# Substitutions in a minibinder against an AlpA family regulator

A protein surface that mixes charged and nonpolar side chains poses a problem of balance: a binder has to cover the hydrocarbon without leaving nearby charges stripped of water and short of a partner. The target here, an AlpA family transcriptional regulator from Lentibacter algarum, presents such a mixture along its helices.

Target sequence: MSKITYIALDKVLNRVDGSKSTIYAKMGEGLFPSSIKIGDRRVVWIEHEIDAMTRAYLSCPSQEELKAIVKTLETKRLEVEVSDVR

Starting minibinder, 73 residues: SKEEERRRKRREKLRKEMKEELRKEQEENGVSDEIVEGAEAQFSSILESVGANFSSSFIPILAPILIALYEQQ

The predicted pose of the binder on its target:
Amino acid sequence: MSKITYIALDKVLNRVDGSKSTIYAKMGEGLFPSSIKIGDRRVVWIEHEIDAMTRAYLSCPSQEELKAIVKTLETKRLEVEVSDVR
Amino acid sequence: SKEEERRRKRREKLRKEMKEELRKEQEENGVSDEIVEGAEAQFSSILESVGANFSSSFIPILAPILIALYEQQ
């Protein structure tokens, strides 16, 4: 398993070209991967999930297609976390 | 019904197209059979959620995404 890279909001916004309010609205709708809280004050995203979203946007996917991709990414992140704990 | 049969045939066609795309990726990038099988199974789950309206033009975009997800297992 390769190392998981986490990125903060500023890097997310550079890659998906949006605003903070837009990203959080999409997260609430299941159209963007959920962030992860680290400690009390840090909020990050998984880099490969953000990269997957930028690739998906190239094909102009439907909302249903986007929701399915996001669900897939979030489900797989949980499986990776279990694998990394020893 | 005829509409259910058309949707079933559409989903089967989409699964075949994804399988071909995943095998192409496997040959180009040296991906293991296990990863390809996992990506194919995940695509079947996505088709159950999206249905026959899934765009075939999204297959070349989705295939490398699924492979990358299973390589991180």
């Amino acid at each position: 398993m390769s190392k998981i890279t986490y990125i903060a909001l500023d890097k997310v916004l550079n890659r998906v070209d949006g605003s903070k309010s837009t990203i959080y609205a999409k997260m609430g709708e299941g159209l963007f991967p959920s962030s992860i809280k680290i400690g009390d004050r840090r909020v990050v995203w998984i880099e490969h999930e953000i990269d997957a979203m930028t690739r998906a946007y190239l094909s102009c996917p439907s909302q249903e297609e986007l929701k399915a991709i996001v669900k897939t990414l979030e489900t797989k992140r949980l499986e990776v976390e279990v694998s990394d704990v020893r | 019904s005829k509409e259910e049969e058309r949707r079933r045939k559409r989903r089967e066609k989409l699964r075949k197209e994804m399988k071909e795309e995943l095998r192409k990726e496997q040959e180009e990038n040296g991906v293991s059979d296990e990863i390809v099988e996992g990506a194919e199974a995940q695509f079947s789950s996505i088709l159950e959620s999206v249905g026959a309206n899934f765009s075939s033009s999204f297959i070349p975009i989705l295939a490398p995404i699924l492979i990358a997800l299973y390589e991180q297992q």

All structures and changes in binding described here are computed, and none is measured. Each variant is made from the baseline, the best design so far. The starting design has no reliably predicted position on the target, so its contacts cannot be assigned.

## Q42L/Q72M

Two binder glutamines, Q42 in helix 2 and Q72 in helix 3, become nonpolar. Bearing these substitutions, the binder is predicted to bind less strongly. Its placement stays uncertain, leaving no contacts to explain the loss.

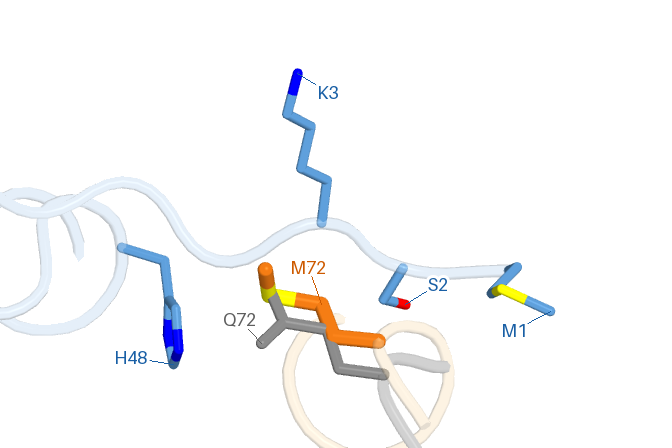
Q72M with target M1, S2, K3 and H48; close-ups show the old side chain in gray, the new one in orange and target residues in blue. Each close-up shows one of several predicted models, with close polar atoms joined by dashes; the discussion ignores those that don't recur across predictions.

## I46S/L62Y/I65W/L69Q

Binder I46 in helix 2 and L69 in helix 3 turn polar, while L62 and I65, also in helix 3, turn aromatic. The calculations indicate that this set disfavors complex formation. No dependable binding mode emerges, and the four effects cannot be separated.

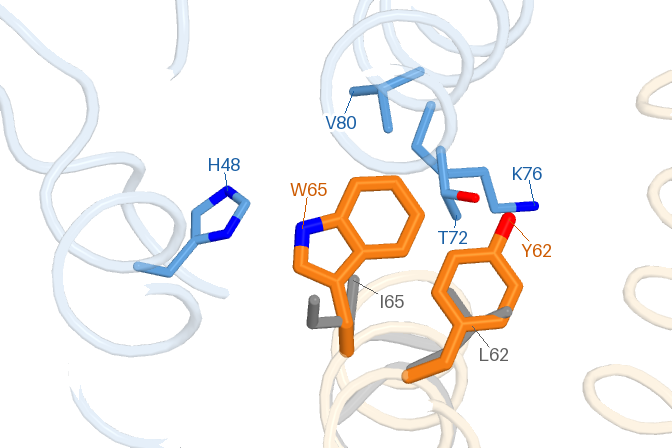
I65W and L62Y with target H48, T72, K76 and V80, the old binder laid onto the new pose.

## I61L/Q72M

In binder helix 3, I61 becomes its isomer leucine and Q72 becomes methionine. With these changes, the complex is predicted to form less readily. The docking is again too uncertain to suggest why.

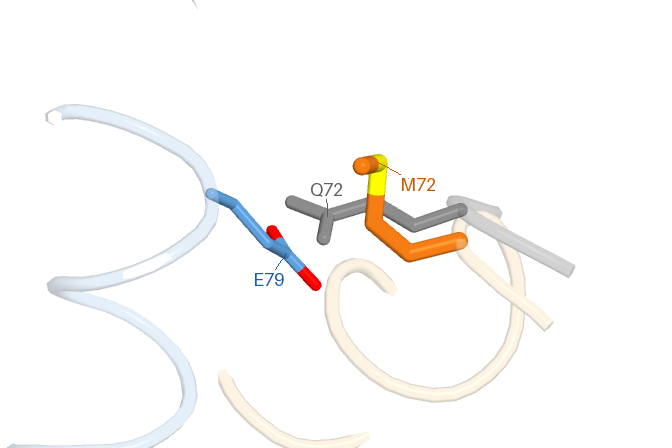
Q72M with target E79, the old binder laid onto the new pose.

## V50K/I65W/L66H/Q72Y

Binder loop residue V50 takes a positive charge, and three positions in helix 3 receive rings. Built from the starting design, this variant is computed to be the weaker binder. It has no trustworthy interface to interpret.

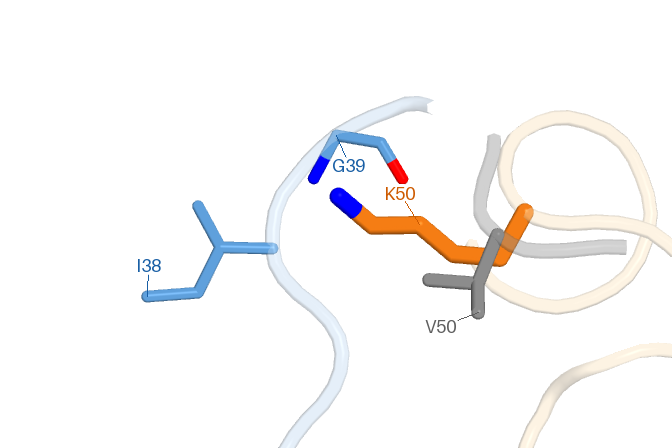
V50K with target I38 and G39, the old binder laid onto the new pose.

## I61Q/L66E

Two aliphatic side chains in binder helix 3 give way to an amide and an acid. So modified, the binder is expected to hold the target less strongly. Losing nonpolar surface may be the cost, though the placement remains unresolved.

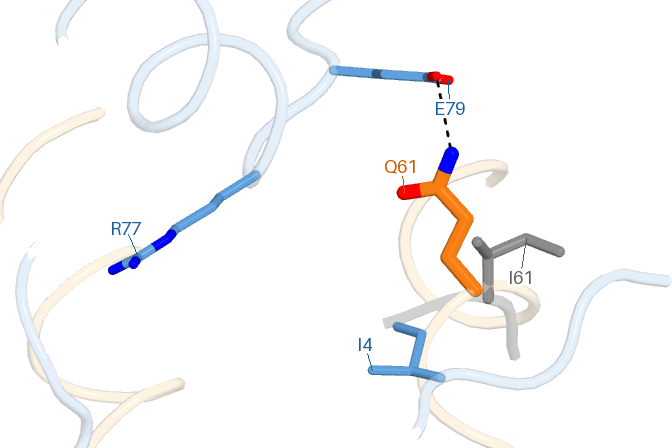
I61Q with target I4, R77 and E79, the old binder laid onto the new pose.

## P64S/Q72M

Still on the starting design, serine replaces P64 within helix 3, and methionine replaces Q72 at its end. The calculations indicate that the pair greatly favors complex formation, and it becomes the baseline.

A defined interface appears. Binder M72 rests against target S2 and H48, while binder S64 only grazes target R55. Proline lacks the backbone NH that a helix uses for hydrogen bonding, so removing it may let helix 3 present a more regular face. Q72M also occurs in two losing variants, which hints that P64S matters, but neither is tested alone.

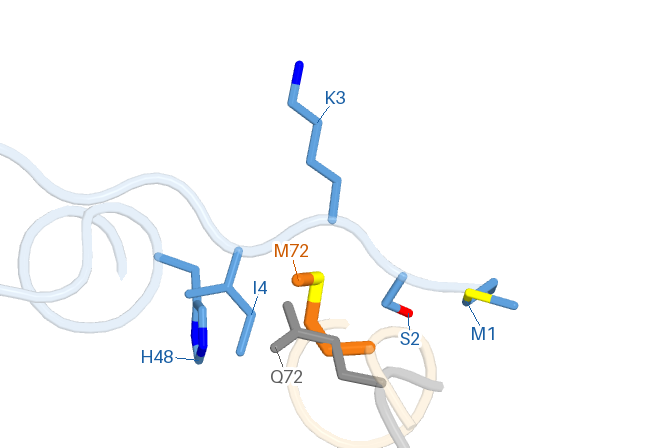
Q72M with target M1, S2, K3, I4 and H48.

## E37A/A68D

The binder loses an acid at E37 in helix 2 and gains one at A68 in helix 3. Neither original residue keeps contact with the target. After the exchange, the modelled complex forms about as readily, and the baseline is kept.

Binder D68 makes a salt bridge to target R55. An exposed ion pair often barely repays the cost of displacing water, which may be the case here.

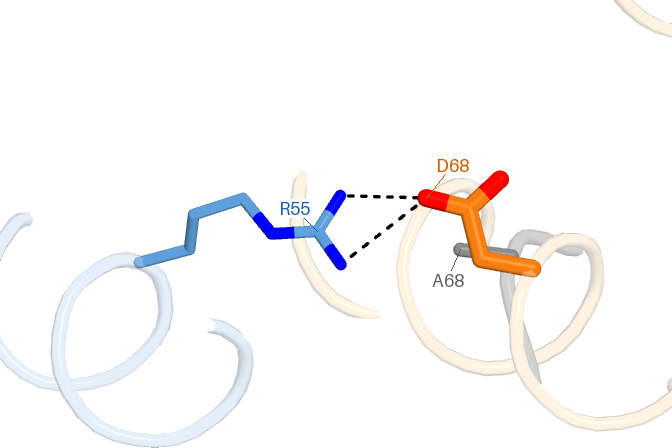
A68D with target R55.

## L66M/M72I

In binder helix 3, L66, which brushes target T72, becomes methionine, and M72, which lies against target S2 and H48, becomes isoleucine. This variant is predicted to be much the weaker binder and is dropped.

Both positions keep their partners, and binder I72 adds a backbone hydrogen bond to target S2. The binder loop at 52–54 gains contacts with target E64, but binder Q42 loses its hydrogen bond to target T72, and binder V50 and F58 leave target E65 and A56, respectively. Altered side-chain shapes may reseat the helix, though this mixed exchange does not explain so large a loss.

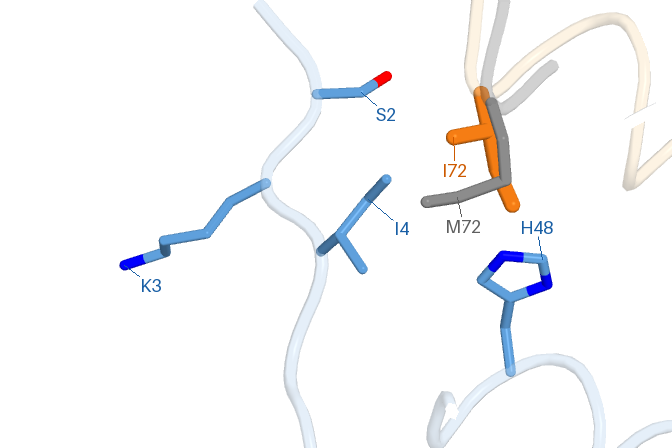
M72I with target S2, K3, I4 and H48.

## Q42L/L47I

Both substitutions lie in binder helix 2, where Q42 touches and hydrogen-bonds to target T72 and L47 has no lasting target contact. Bearing Q42L/L47I, the binder is predicted to bind less strongly, so the baseline stands.

Binder L42 gives up the hydrogen bond and lies across target T72, T75 and K76. Binder I46 gains target K71 and T72, binder V50 moves from target E65 to A68, and binder F58 loses target A56 and S59. The losses may outweigh the new packing, or the β-branched I47 may suit its helix poorly.

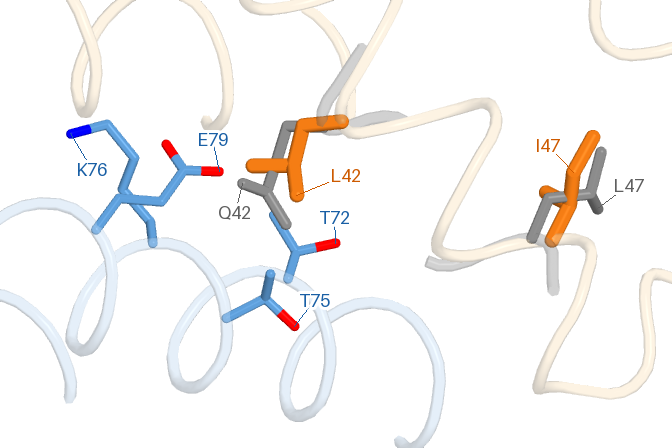
Q42L and L47I with target T72, T75, K76 and E79, the old binder laid onto the new pose.

## I65W/E71L

In binder helix 3, I65 nestles against target A52, R55 and A56, and E71 has a backbone hydrogen bond to target S2. The calculations indicate that changing them to tryptophan and leucine strongly disfavors the complex. The variant is discarded.

The binder no longer has a reliable placement. An indole may be too large for the space that isoleucine fills, consistent with the earlier I65W variants, but E71L could contribute.

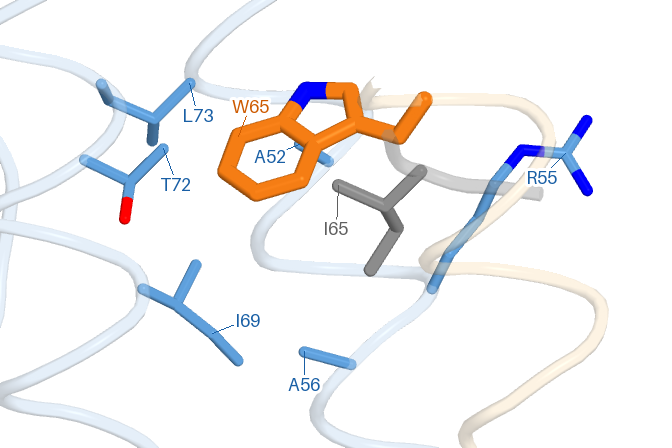
I65W with target A52, R55, A56, I69, T72 and L73.

## K13E/R23K/Q42L/A52V

Binder K13 and R23 in helix 1 and A52 in the loop have no persistent target contacts, while binder Q42 hydrogen-bonds to target T72. With all four replaced, the complex is predicted to form more readily. This variant becomes the baseline.

The binder shifts on the target. Its L42 covers target T72, T75 and K76, and its V52 lightly meets target E64. Binder I46 moves from target A68 to K71, binder V50 trades target E65 for A68 and K71, and binder F58 leaves target A56. Leucine 42 makes the same contacts in the losing Q42L/L47I variant, so the accompanying substitutions probably decide the difference.

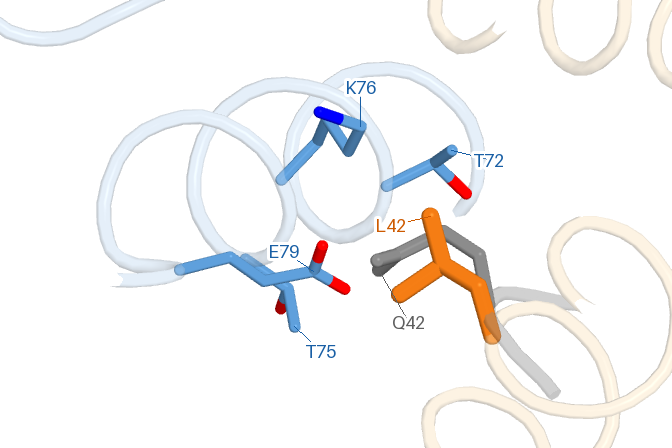
Q42L with target T72, T75, K76 and E79, the old binder laid onto the new pose.

## K9R/V52A

Binder K9, in helix 1 and without a regular target partner, becomes arginine. Binder V52, just within reach of target E64, reverts to alanine. The variant is computed to be weaker than the baseline and is not kept.

Neither new residue holds a target contact. Valine may help shape the loop, which would fit the preceding gain, although K9R cannot be excluded.

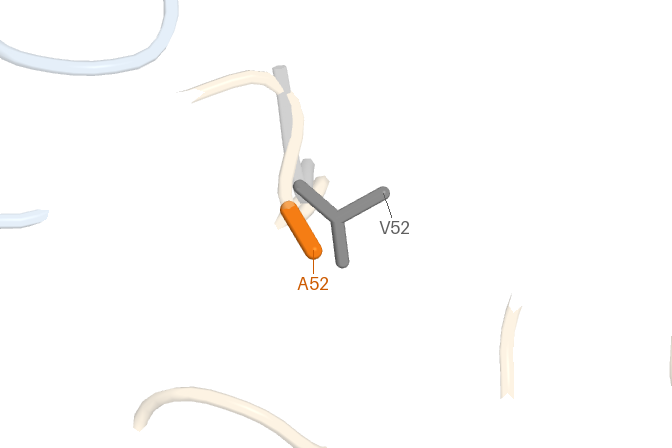
V52A, with no target residue close enough to be drawn.

## I46D/L62A/Y70F/Q73N

Binder I46 leans on target K71, and binder L62 on target I69 and T72. In helix 3, binder Y70 lies against target K76 and hydrogen-bonds to target E79, while the terminal Q73 skims target S2 and K76. Carrying all four substitutions, the binder is predicted to bind far less strongly and is set aside.

Binder D46 meets target T72 and T75, binder A62 scarcely reaches target I69, and binder F70 keeps target K76 but lacks the hydroxyl for target E79. Binder N73 remains peripheral. Despite some new packing elsewhere, binder N53 and F54 lose contacts with target E64. A charge in place of hydrocarbon, a shortened side chain and a missing hydrogen bond are all plausible costs.

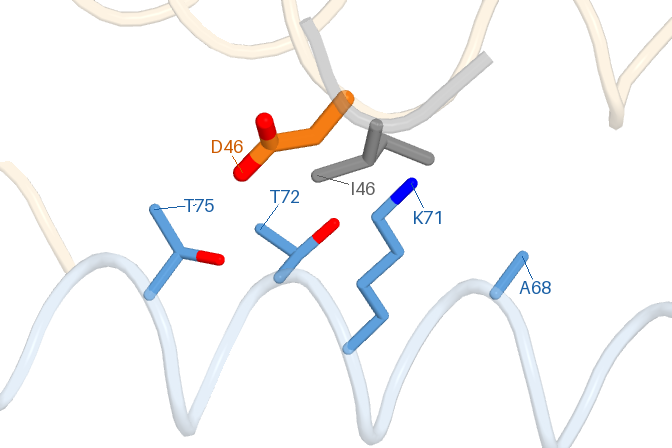
I46D with target A68, K71, T72 and T75.

## L42Q/I46T/F58W/L62I

In binder helix 2, L42 contacts target T72, T75 and K76, and I46 contacts target K71. In binder helix 3, F58 covers target E65, A68 and I69, and L62 covers target I69 and T72. The calculations indicate that replacing all four heavily disfavors complex formation, and the baseline is unchanged.

The binding mode becomes uncertain. Making helix 2 more polar while reshaping helix 3 probably disturbs both of the surfaces that hold this target helix.

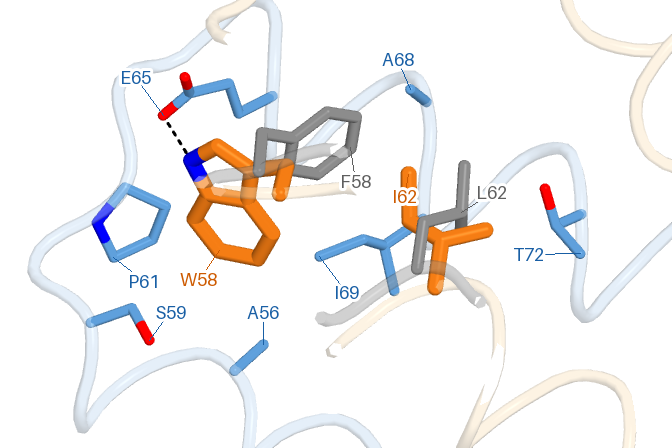
F58W and L62I with target A56, S59, P61, E65, A68, I69 and T72.

## I46L/L69E

Binder I46, against target K71, becomes leucine. Binder L69, against target L73 and K76, becomes glutamate. With this pair, the modelled complex forms much less readily, and neither change is retained.

Binder L46 keeps target K71. Binder E69 still touches target L73 and hydrogen-bonds to target H48, but loses target K76. Binder L42, V50 and N53 also shed packing contacts. The new hydrogen bond probably does not pay for placing a carboxylate against a leucine.

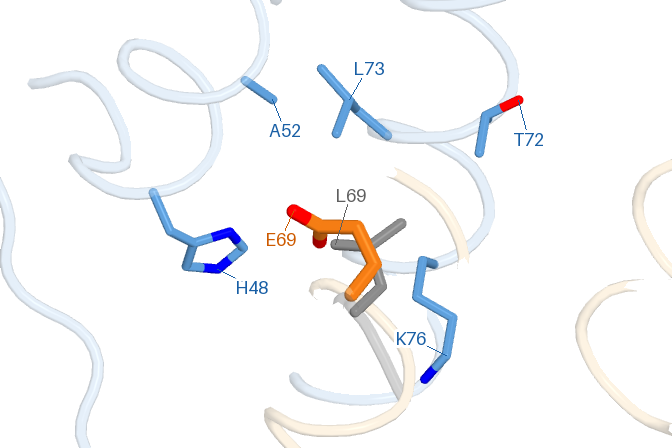
L69E with target H48, A52, T72, L73 and K76.

## I46V/L69A

The same binder residues, I46 on target K71 and L69 on target L73 and K76, now shrink while staying nonpolar. This variant is predicted to be far weaker than the baseline, which stays in place.

Binder V46 touches target A68, K71 and T72. Binder A69 only grazes target H48 and K76 and loses target L73, which binder I65 now contacts. Together with the L69Q and L69E variants, this suggests that position 69 needs nonpolar bulk, but position 46 changes in all three and may share the responsibility.

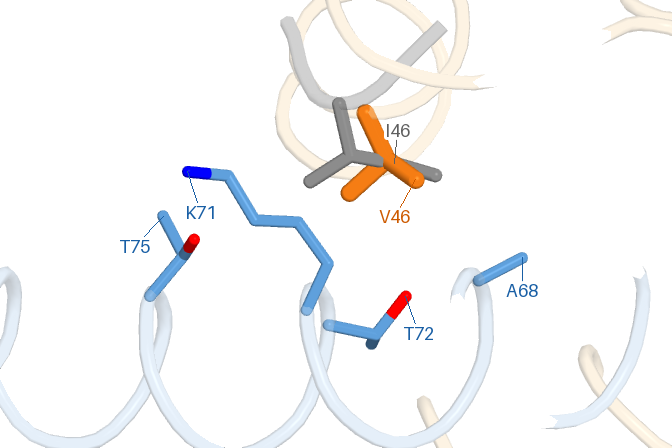
I46V with target A68, K71, T72 and T75.

## L42M/I61L

Binder L42, lying on target T72, T75 and K76, becomes methionine, and binder I61, on target S59, becomes leucine. Bearing these substitutions, the binder is predicted to bind more strongly and becomes the baseline.

Binder M42 extends along target T75, K76 and E79, while binder L61 settles on target A56. Flexible methionine may follow the hydrocarbon portions of those polar side chains more closely. I61L also appears in an early losing variant, so any benefit from it may depend on an established interface. Neither substitution can be credited alone.

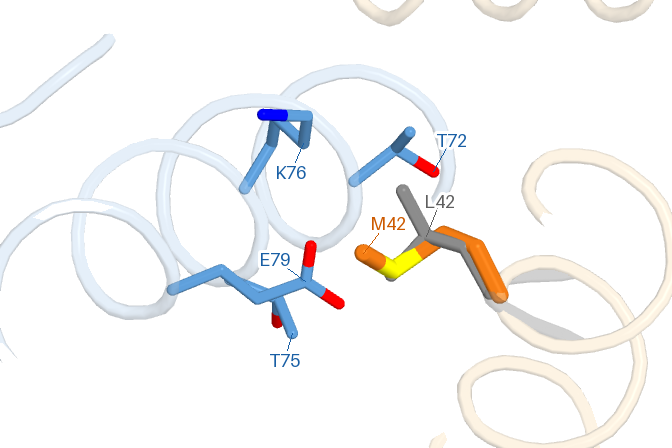
L42M with target T72, T75, K76 and E79.

## The resulting design

The L42M/I61L variant is the best overall, with far better predicted binding than the start. Relative to the starting sequence, it carries K13E/R23K/Q42M/A52V/I61L/P64S/Q72M, and its interface is modelled with confidence.

Final sequence: SKEEERRRKRREELRKEMKEELKKEQEENGVSDEIVEGAEAMFSSILESVGVNFSSSFIPLLASILIALYEMQ

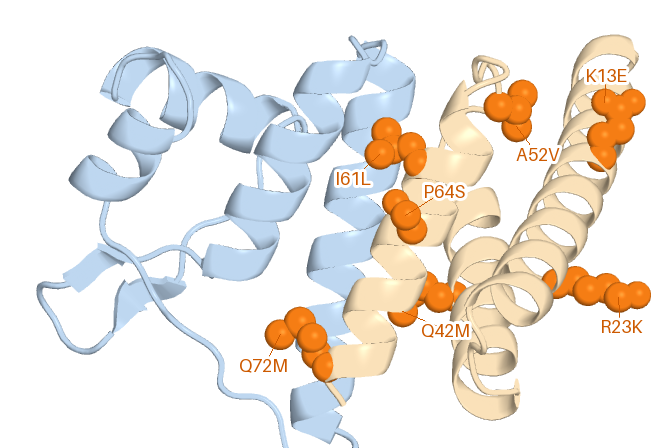
The whole final complex, with the target in pale blue, the binder in pale orange and side chains that differ from the start as orange spheres.

## What this target wants from a binder

The predictions favor a nonpolar face laid along the target helix that runs from E64 to E79. From binder helix 3, F58 covers target E65, A68 and I69, L61 meets target A56, I65 meets target I69, L62 and L66 meet target T72, and L69 meets target L73 and K76. Medium-sized aliphatic side chains beside that phenylalanine appear to suit this face, with serine in place of proline at binder position 64. Binder M42, I46 and V50 form a second nonpolar strip over target A68, K71, T72, T75, K76 and E79, where even the charged residues offer hydrocarbon to pack against.

Hydrogen bonds secure the ends of the modelled interface. The binder loop V52–S55 engages target E64 and E65, partly through its backbone, with binder F54 adding aromatic packing. At the other end, binder Y70 offers a hydroxyl to target E79, and the unbranched binder M72 lies against target S2 and H48 while hydrogen-bonding to that serine.

The predictions disfavor variants that put tryptophan at binder position 65, make position 69 small or polar, or replace I46, L62 or L66. They show no clear reward for the variant with an added salt bridge to target R55. Because every variant combines substitutions, these preferences are inferences, and they point toward preserving the fitted nonpolar face before adding polar contacts.